The target is a two-component transcriptional regulator of the winged helix family from Actinomycetes, or possibly one domain of it.

Target sequence: MRSLCRRTGGGAPVVLRCGDVELDGTRRQASRGGVLLTLTPKEFLVLERLMTTPGTPVSRQELIEHAWDEMADPASNVLDVVVAQLRRKLREPRVIHTVRGTGYVISG

Starting minibinder: SNEDALKTFALYYVFNLLAKKGIKASDFDDDELFDKAIDKAIEVMKELAKEESYKIGIKIAANNFLKEFSKEDIPGPKELLDKVYKIIEQ

Predicted starting complex, target first:
């Protein structure tokens, strides 16, 4: 179950924060510095997974499984394309970073 | 926008081509260089499209791209295909 600001009691929080990035899981909306981001569903899901464990790299496989089901072609770079677009929409300063050989990490 | 969709597709194509050569985008150490690649992907695709074998590969990649992304991820999929075909037939 997705959660960063996890609380005891079995429920996942519906709002995730990493620096000035905010993601509302219920409304399926994301913003940075209070400005709403126009994200595709795949961009939203990738950002959501990254924000669940800020500061901890998330593997390519886990990001693909989260945003694409088992149907994603493992030889394609669909994740990297989505990350590139997500980085562009998030602007500066950069919050999503490449972890060579592993995947991606978000840090504020 | 349709321009964003074409840039996204061009990047998809270029990244998949590089992956066949063992070069993955996630292997770049320079995040700034990685982000700049999207601005050049259309130019790279146009240059490769001068060779017939790459035209065929771009067509195949366009169909695969539309299978990997939903309609909500790709605004105007028919318009995207039209733009890709215009690039191929330039």
């Amino acid at each position: 179950m997705r959660s960063l600001c996890r609380r005891t009691g079995g429920g996942a929080p519906v709002v995730l924060r990493c620096g000035d990035v905010e993601l509302d899981g219920t409304r399926r909306q994301a913003s940075r510095g209070g400005v709403l981001l126009t994200l595709t569903p795949k961009e939203f899901l990738v950002l959501e997974r990254l924000m669940t464990t800020p500061g901890t790299p998330v593997s390519r496989q886990e990001l693909i499984e989260h945003a694409w089901d088992e149907m994603a072609d493992p030889a394609s770079n669909v994740l990297d394309v989505v990350v590139a677009q997500l980085r562009r929409k998030l602007r500066e300063p950069r919050v999503i970073h490449t972890v060579r050989g592993t995947g991606y990490v978000i840090s504020g | 926008s349709n321009e964003d969709a074409l840039k996204t597709f061009a990047l998809y194509y270029v990244f998949n081509l590089l992956a066949k050569k063992g070069i993955k985008a996630s292997d770049f150490d320079d995040d700034e260089l990685f982000d700049k690649a999207i601005d050049k992907a259309i130019e790279v695709m146009k240059e490769l499209a001068k060779e017939e074998s790459y035209k065929i590969g771009i067509k195949i990649a366009a169909n695969n791209f539309l299978k990997e992304f939903s309609k909500e991820d790709i605004p105007g999929p028919k318009e995207l295909l039209d733009k890709v075909y215009k690039i191929i037939e330039q």

All structures and binding effects here are computed predictions, not laboratory measurements.

### Design 1: L11F, D35E, E68W

Q: The binder's Leu11 and Asp35 rest against target Val81 and Arg87, respectively. Its Glu68 touches target Val78 and makes a backbone hydrogen bond to target Trp68. Do L11F, D35E and E68W give a tighter or looser binder?

A: Neither; predicted affinity is about the same, so the starting design remains the parent for the next swap. Phe11 adds target Asp80 and Ala84, Glu35 pairs with target Arg88, and the new tryptophan leans on target Trp68 and Glu70. Binder Phe15 loses its packing, which may cancel these gains.

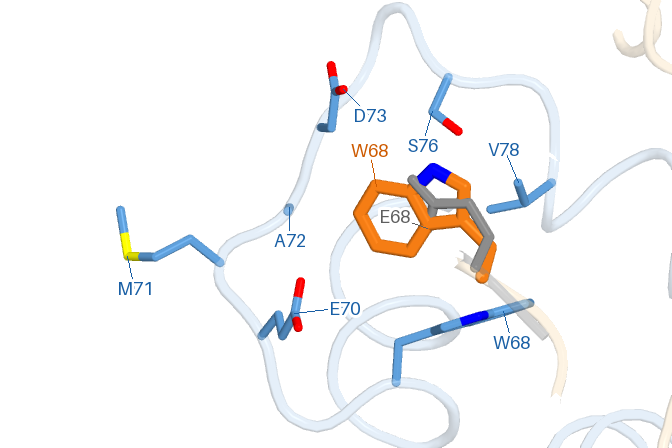
E68W beside target Trp68, Glu70 and Val78, with the old side chain gray, the new one orange and the target's residues blue. Here and below, any dashes link polar atoms that lie close in one sampled model; only those that persist from model to model count as bonds in the text.

### Design 2: E32G

Q: Glu32, in the binder's second helix, lies against target Arg94. Is E32G predicted to improve on the parent?

A: Yes, and it becomes the new parent. Gly32 only grazes Arg94, so the contacts don't explain the gain.

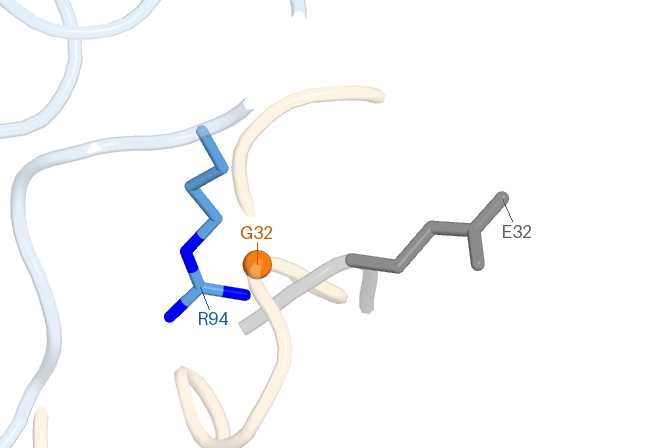
E32G beside target Arg94.

### Design 3: D30V, I38Y, D39Q

Q: Binder Asp30 brushes target Arg94 from a loop. In the second helix, Ile38 touches target Gln85 and Arg88, and Asp39 forms a salt bridge with that arginine. Would D30V, I38Y and D39Q disrupt binding?

A: Yes, predicted binding weakens, and the parent stays. The variant cannot be placed reliably on the target. A bulky tyrosine or the lost negative charges could be responsible.

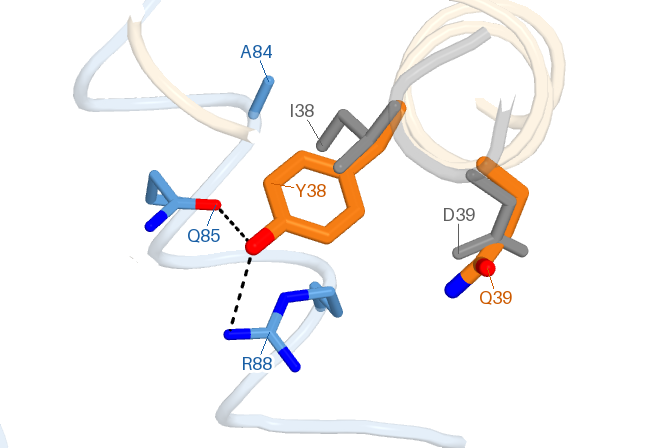
I38Y and D39Q near target Ala84, Gln85 and Arg88.

### Design 4: S26Y, E68H

Q: Ser26, in a binder loop, hardly reaches target Arg60, Asp80, Thr98 and Arg100. Glu68, in the third helix, meets target Trp68 and Val78. Is the effect of S26Y with E68H positive, negative or null?

A: Positive for predicted affinity, and both swaps are kept. Tyr26 settles against Arg60 and Asp80, while His68 keeps the glutamate's contacts. Binder Asp27 and Asp29 gain hydrogen bonds to target Gly101 and Thr98. The tyrosine ring may steady this loop, though either swap could contribute.

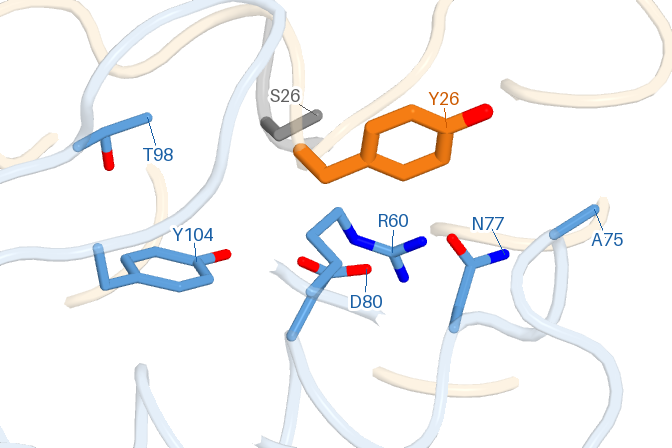
S26Y near target Arg60, Asp80 and Thr98.

### Design 5: E72K, D73N

Q: Binder loop residues Glu72 and Asp73 touch target Pro41, and Asp73 holds target Lys42 through a salt bridge and a hydrogen bond to its backbone. Do E72K and D73N tighten or loosen binding?

A: Predicted binding is far looser, with no dependable bound structure, and the swaps are dropped. Removing both acids and adding a positive charge near Lys42 probably spoils the charge match.

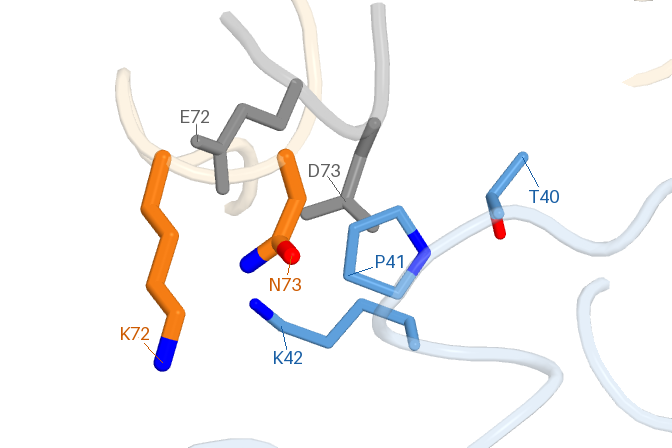
E72K and D73N, laid onto the parent's pose, near target Thr40, Pro41 and Lys42.

### Design 6: L11K

Q: Leu11, in the binder's first helix, sits against target Val81. Is L11K an improvement?

A: No, it is a large predicted step backward and is discarded. No convincing complex emerges. Since phenylalanine was tolerated here alongside other swaps, the likely problem is burying a charge against a hydrophobic valine.

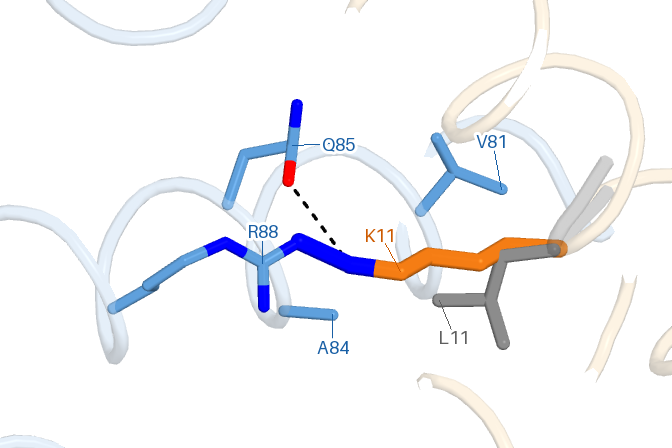
L11K near target Val81, Ala84 and Gln85.

### Design 7: F15K, G32A

Q: Phe15, also in the binder's first helix, covers target Asn77, Asp80 and Val81, while Gly32 skims target Arg94. Would F15K and G32A disrupt binding?

A: Yes, predicted binding suffers badly, and the parent stands. The binder's placement becomes uncertain. Losing the aromatic ring is a plausible cause, although the alanine's effect isn't isolated.

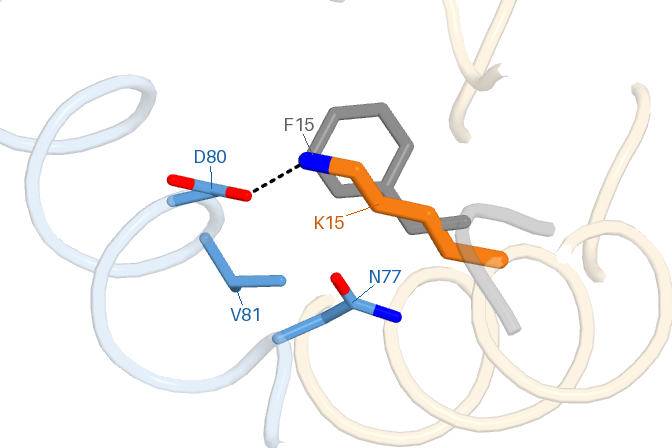
F15K near target Asn77, Asp80 and Val81.

### Design 8: D29I, D31E, I42L

Q: Binder Asp29 pairs with target Arg87 and hydrogen-bonds to target Thr98. In the second helix, Asp31 grazes target Arg94, and Ile42 has no lasting target contact. Is the effect of D29I, D31E and I42L positive, negative or null?

A: Positive, by prediction, and this becomes the parent. Ile29 and Leu42 make no steady contact, but Glu31 takes over the Arg87 salt bridge and hydrogen-bonds to target His97 and the Thr98 backbone. Position 31 may be a better home for the acid, though no swap earns sole credit.

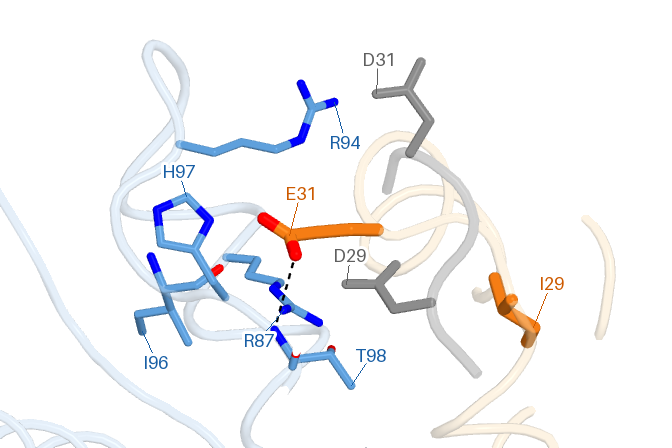
D29I and D31E near target Arg87, His97 and Thr98.

### Design 9: E31D, L80F

Q: Binder Glu31 now engages target Arg87, His97 and Thr98, while Leu80, in the fourth helix, lies off the interface. Do E31D and L80F make binding tighter or looser?

A: Tighter in the prediction, and both carry forward. Asp31 gives up His97 but keeps the salt bridge and backbone bond, adds a hydrogen bond to Thr98, and nestles against target Arg87, Arg94 and Thr98. The shorter acid may fit better now that Asp29 is gone. Phe80 stays off the target but could help indirectly.

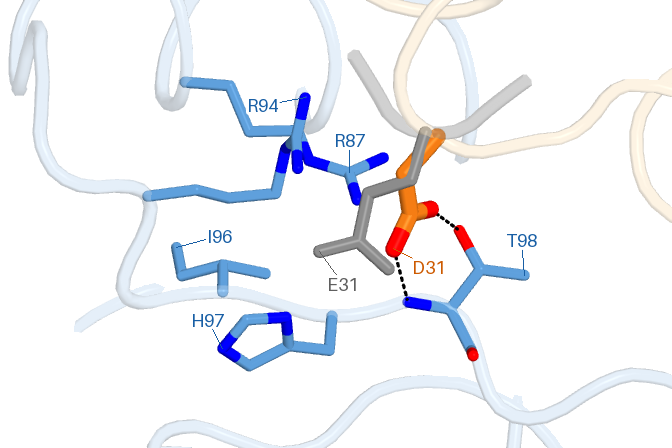
E31D near target Arg87, Arg94 and Thr98.

### Design 10: I38D, G76N

Q: Binder Ile38 rests on target Ala84, Gln85 and Arg88, while Gly76 sits in a loop off the interface. Do I38D and G76N improve on the parent?

A: No, predicted binding is far worse, and neither is kept. Asp38 bonds to Gln85 and Arg88, but binder Asp4 loses its salt bridges to target Arg88 and Lys89. Asn76 makes no steady contact. The new polar bonds may not repay the lost hydrophobic packing.

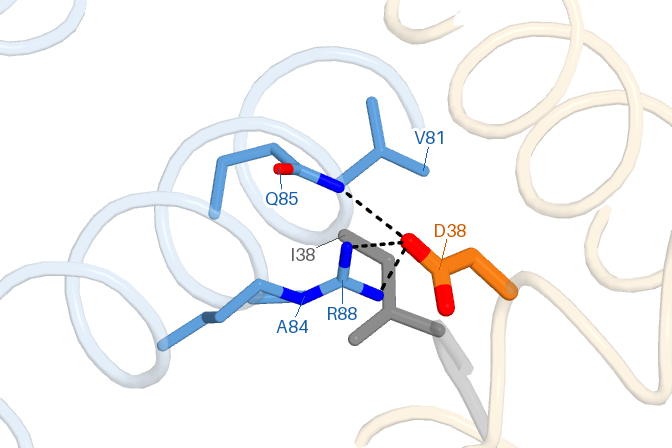
I38D near target Ala84, Gln85 and Arg88.

### Design 11: M45F

Q: Met45, in the binder's second helix, has no regular contact with the target. Would M45F disrupt binding?

A: Yes, modelled binding weakens, so methionine stays. Phe45 also sits off the target, yet contacts shift elsewhere, and binder Phe15 loses its backbone hydrogen bond to target Asn77. The rigid ring may alter how the binder's helices pack.

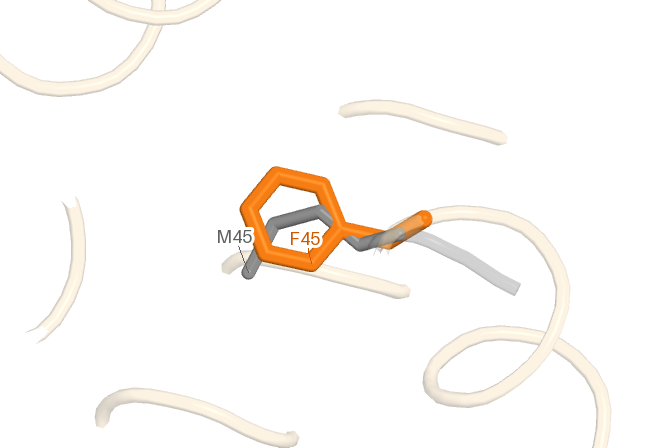
M45F, with no target residue close enough to draw.

### Design 12: I38D, K83E

Q: Binder Ile38 contacts target Ala84, Gln85 and Arg88, while Lys83, in the fourth helix, has no target partner. Is the effect of I38D with K83E positive, negative or null?

A: Strongly negative for predicted affinity, so the parent stays. Glu83 finds no partner either. Asp38 pairs with Arg88 and binder Asp4 again loses its salt bridges, casting suspicion on the shared swap.

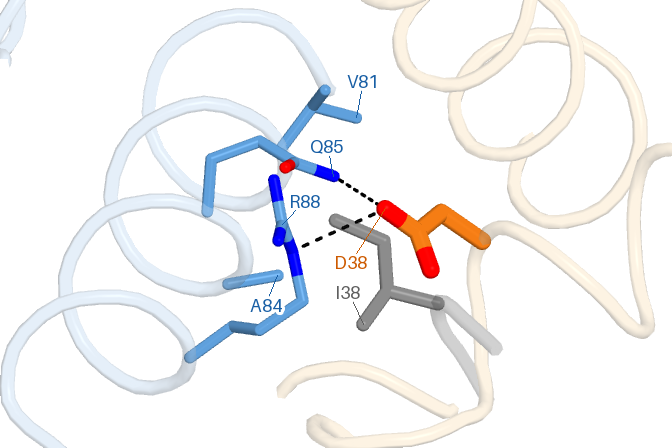
I38D beside target Val81, Ala84, Gln85 and Arg88.

### Design 13: L6I, I38D, D39E

Q: Leu6, in the binder's first helix, lies off the interface, while Ile38 leans on target Arg88 and Asp39 pairs with its charge. Do L6I, I38D and D39E tighten or loosen binding?

A: Computed binding is far looser, and the swaps are dropped. Asp38 bridges to Arg88, while Ile6 and Glu39 make no lasting contact. Binder Asp4 keeps Arg88 this time but again loses target Gln85 and Lys89. Losing isoleucine's packing is a likely common cause.

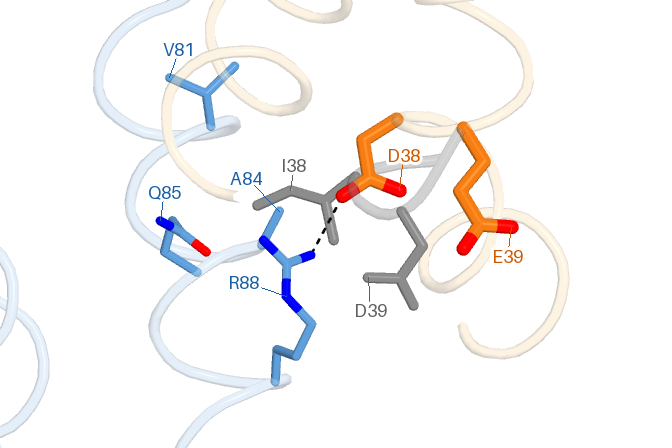
I38D and D39E near target Ala84, Gln85 and Arg88.

### Design 14: G76N, K83E

Q: Binder Gly76 and Lys83 both lack steady target contacts. Do G76N and K83E improve on the parent?

A: No, predicted binding is roughly equal, and the parent is retained. Neither new residue engages the target. Their neutrality together points to I38D as the damaging swap in designs 10 and 12.

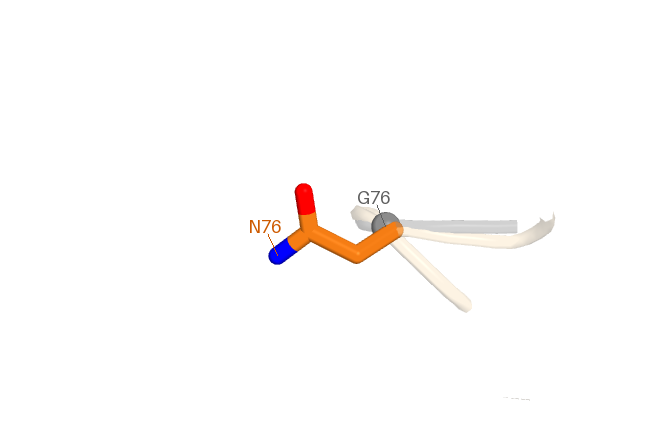
G76N, with no target residue near enough to show.

### Design 15: F28M, F69A

Q: In the binder's loops, Phe28 grazes target Arg100, and Phe69 lies against target Lys42, Val78 and Val82. Would F28M and F69A disrupt binding?

A: Yes, severely in the prediction, and both are discarded. No trustworthy bound arrangement appears. Alanine probably cannot cover the valines as the ring does, though F28M may share the blame.

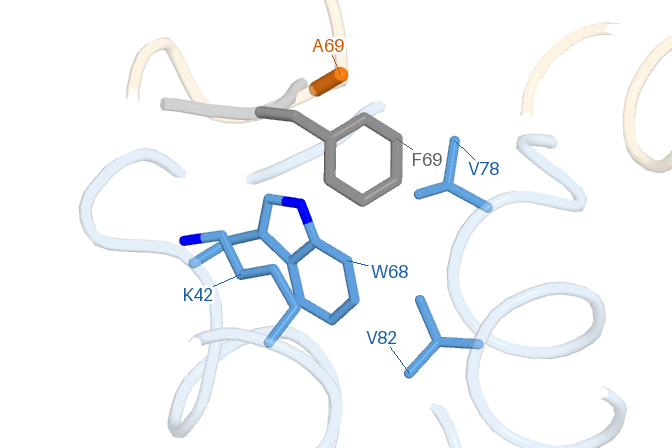
F69A near target Lys42, Trp68, Val78 and Val82.

### Design 16: Y26D, D31Q

Q: Binder Tyr26 touches target Arg60 and Asp80, and Asp31 holds target Arg87, Arg94 and Thr98. Is the effect of Y26D with D31Q positive, negative or null?

A: Strongly negative for modelled binding, and neither is kept. Asp26 only brushes the target, and Gln31 has no steady hold on it. Losing the ring's packing, the Arg87 salt bridge or both probably explains the drop.

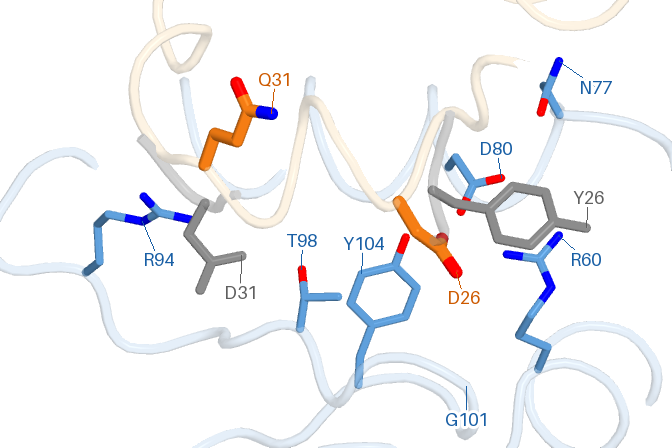
Y26D and D31Q near target Arg60, Asp80, Arg94 and Thr98.

### The final design

Design 9 is the best overall and is predicted to bind far better than the start. It carries S26Y, D29I, E32G, I42L, E68H and L80F, with position 31 back at aspartate.

Final sequence: SNEDALKTFALYYVFNLLAKKGIKAYDFIDDGLFDKAIDKALEVMKELAKEESYKIGIKIAANNFLKHFSKEDIPGPKEFLDKVYKIIEQ

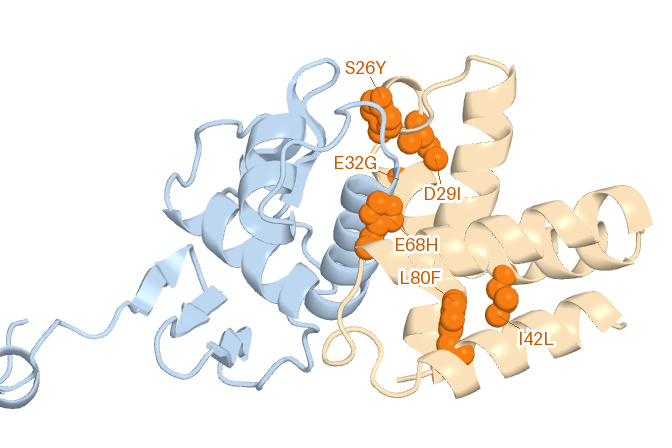
The final complex, with the target pale blue, the binder pale orange and side chains that differ from the start as orange spheres.

### What this target wants

The predictions favor hydrophobic side chains along the target helix from Asn77 to Arg88, supplied by binder Leu11, Tyr12, Phe15, Phe34, Ile38 and Phe69. The evidence is clearest at positions 11 and 38. An aromatic ring at binder position 26 also appears to suit target Arg60 and Asp80.

Around this core, they favor acids facing the target's positive charges: binder Asp31 at target Arg87, Asp35 at Arg87 and Arg94, Asp4 at Arg88 and Lys89, Asp39 at Arg88, and Asp73 at Lys42.

On the binder, they argue against lysine at 11, aspartate at 38 despite its new salt bridge, and phenylalanine at 45. Combined swaps also suggest keeping the rings at 15, 26 and 69 and the acids at 31, 72 and 73.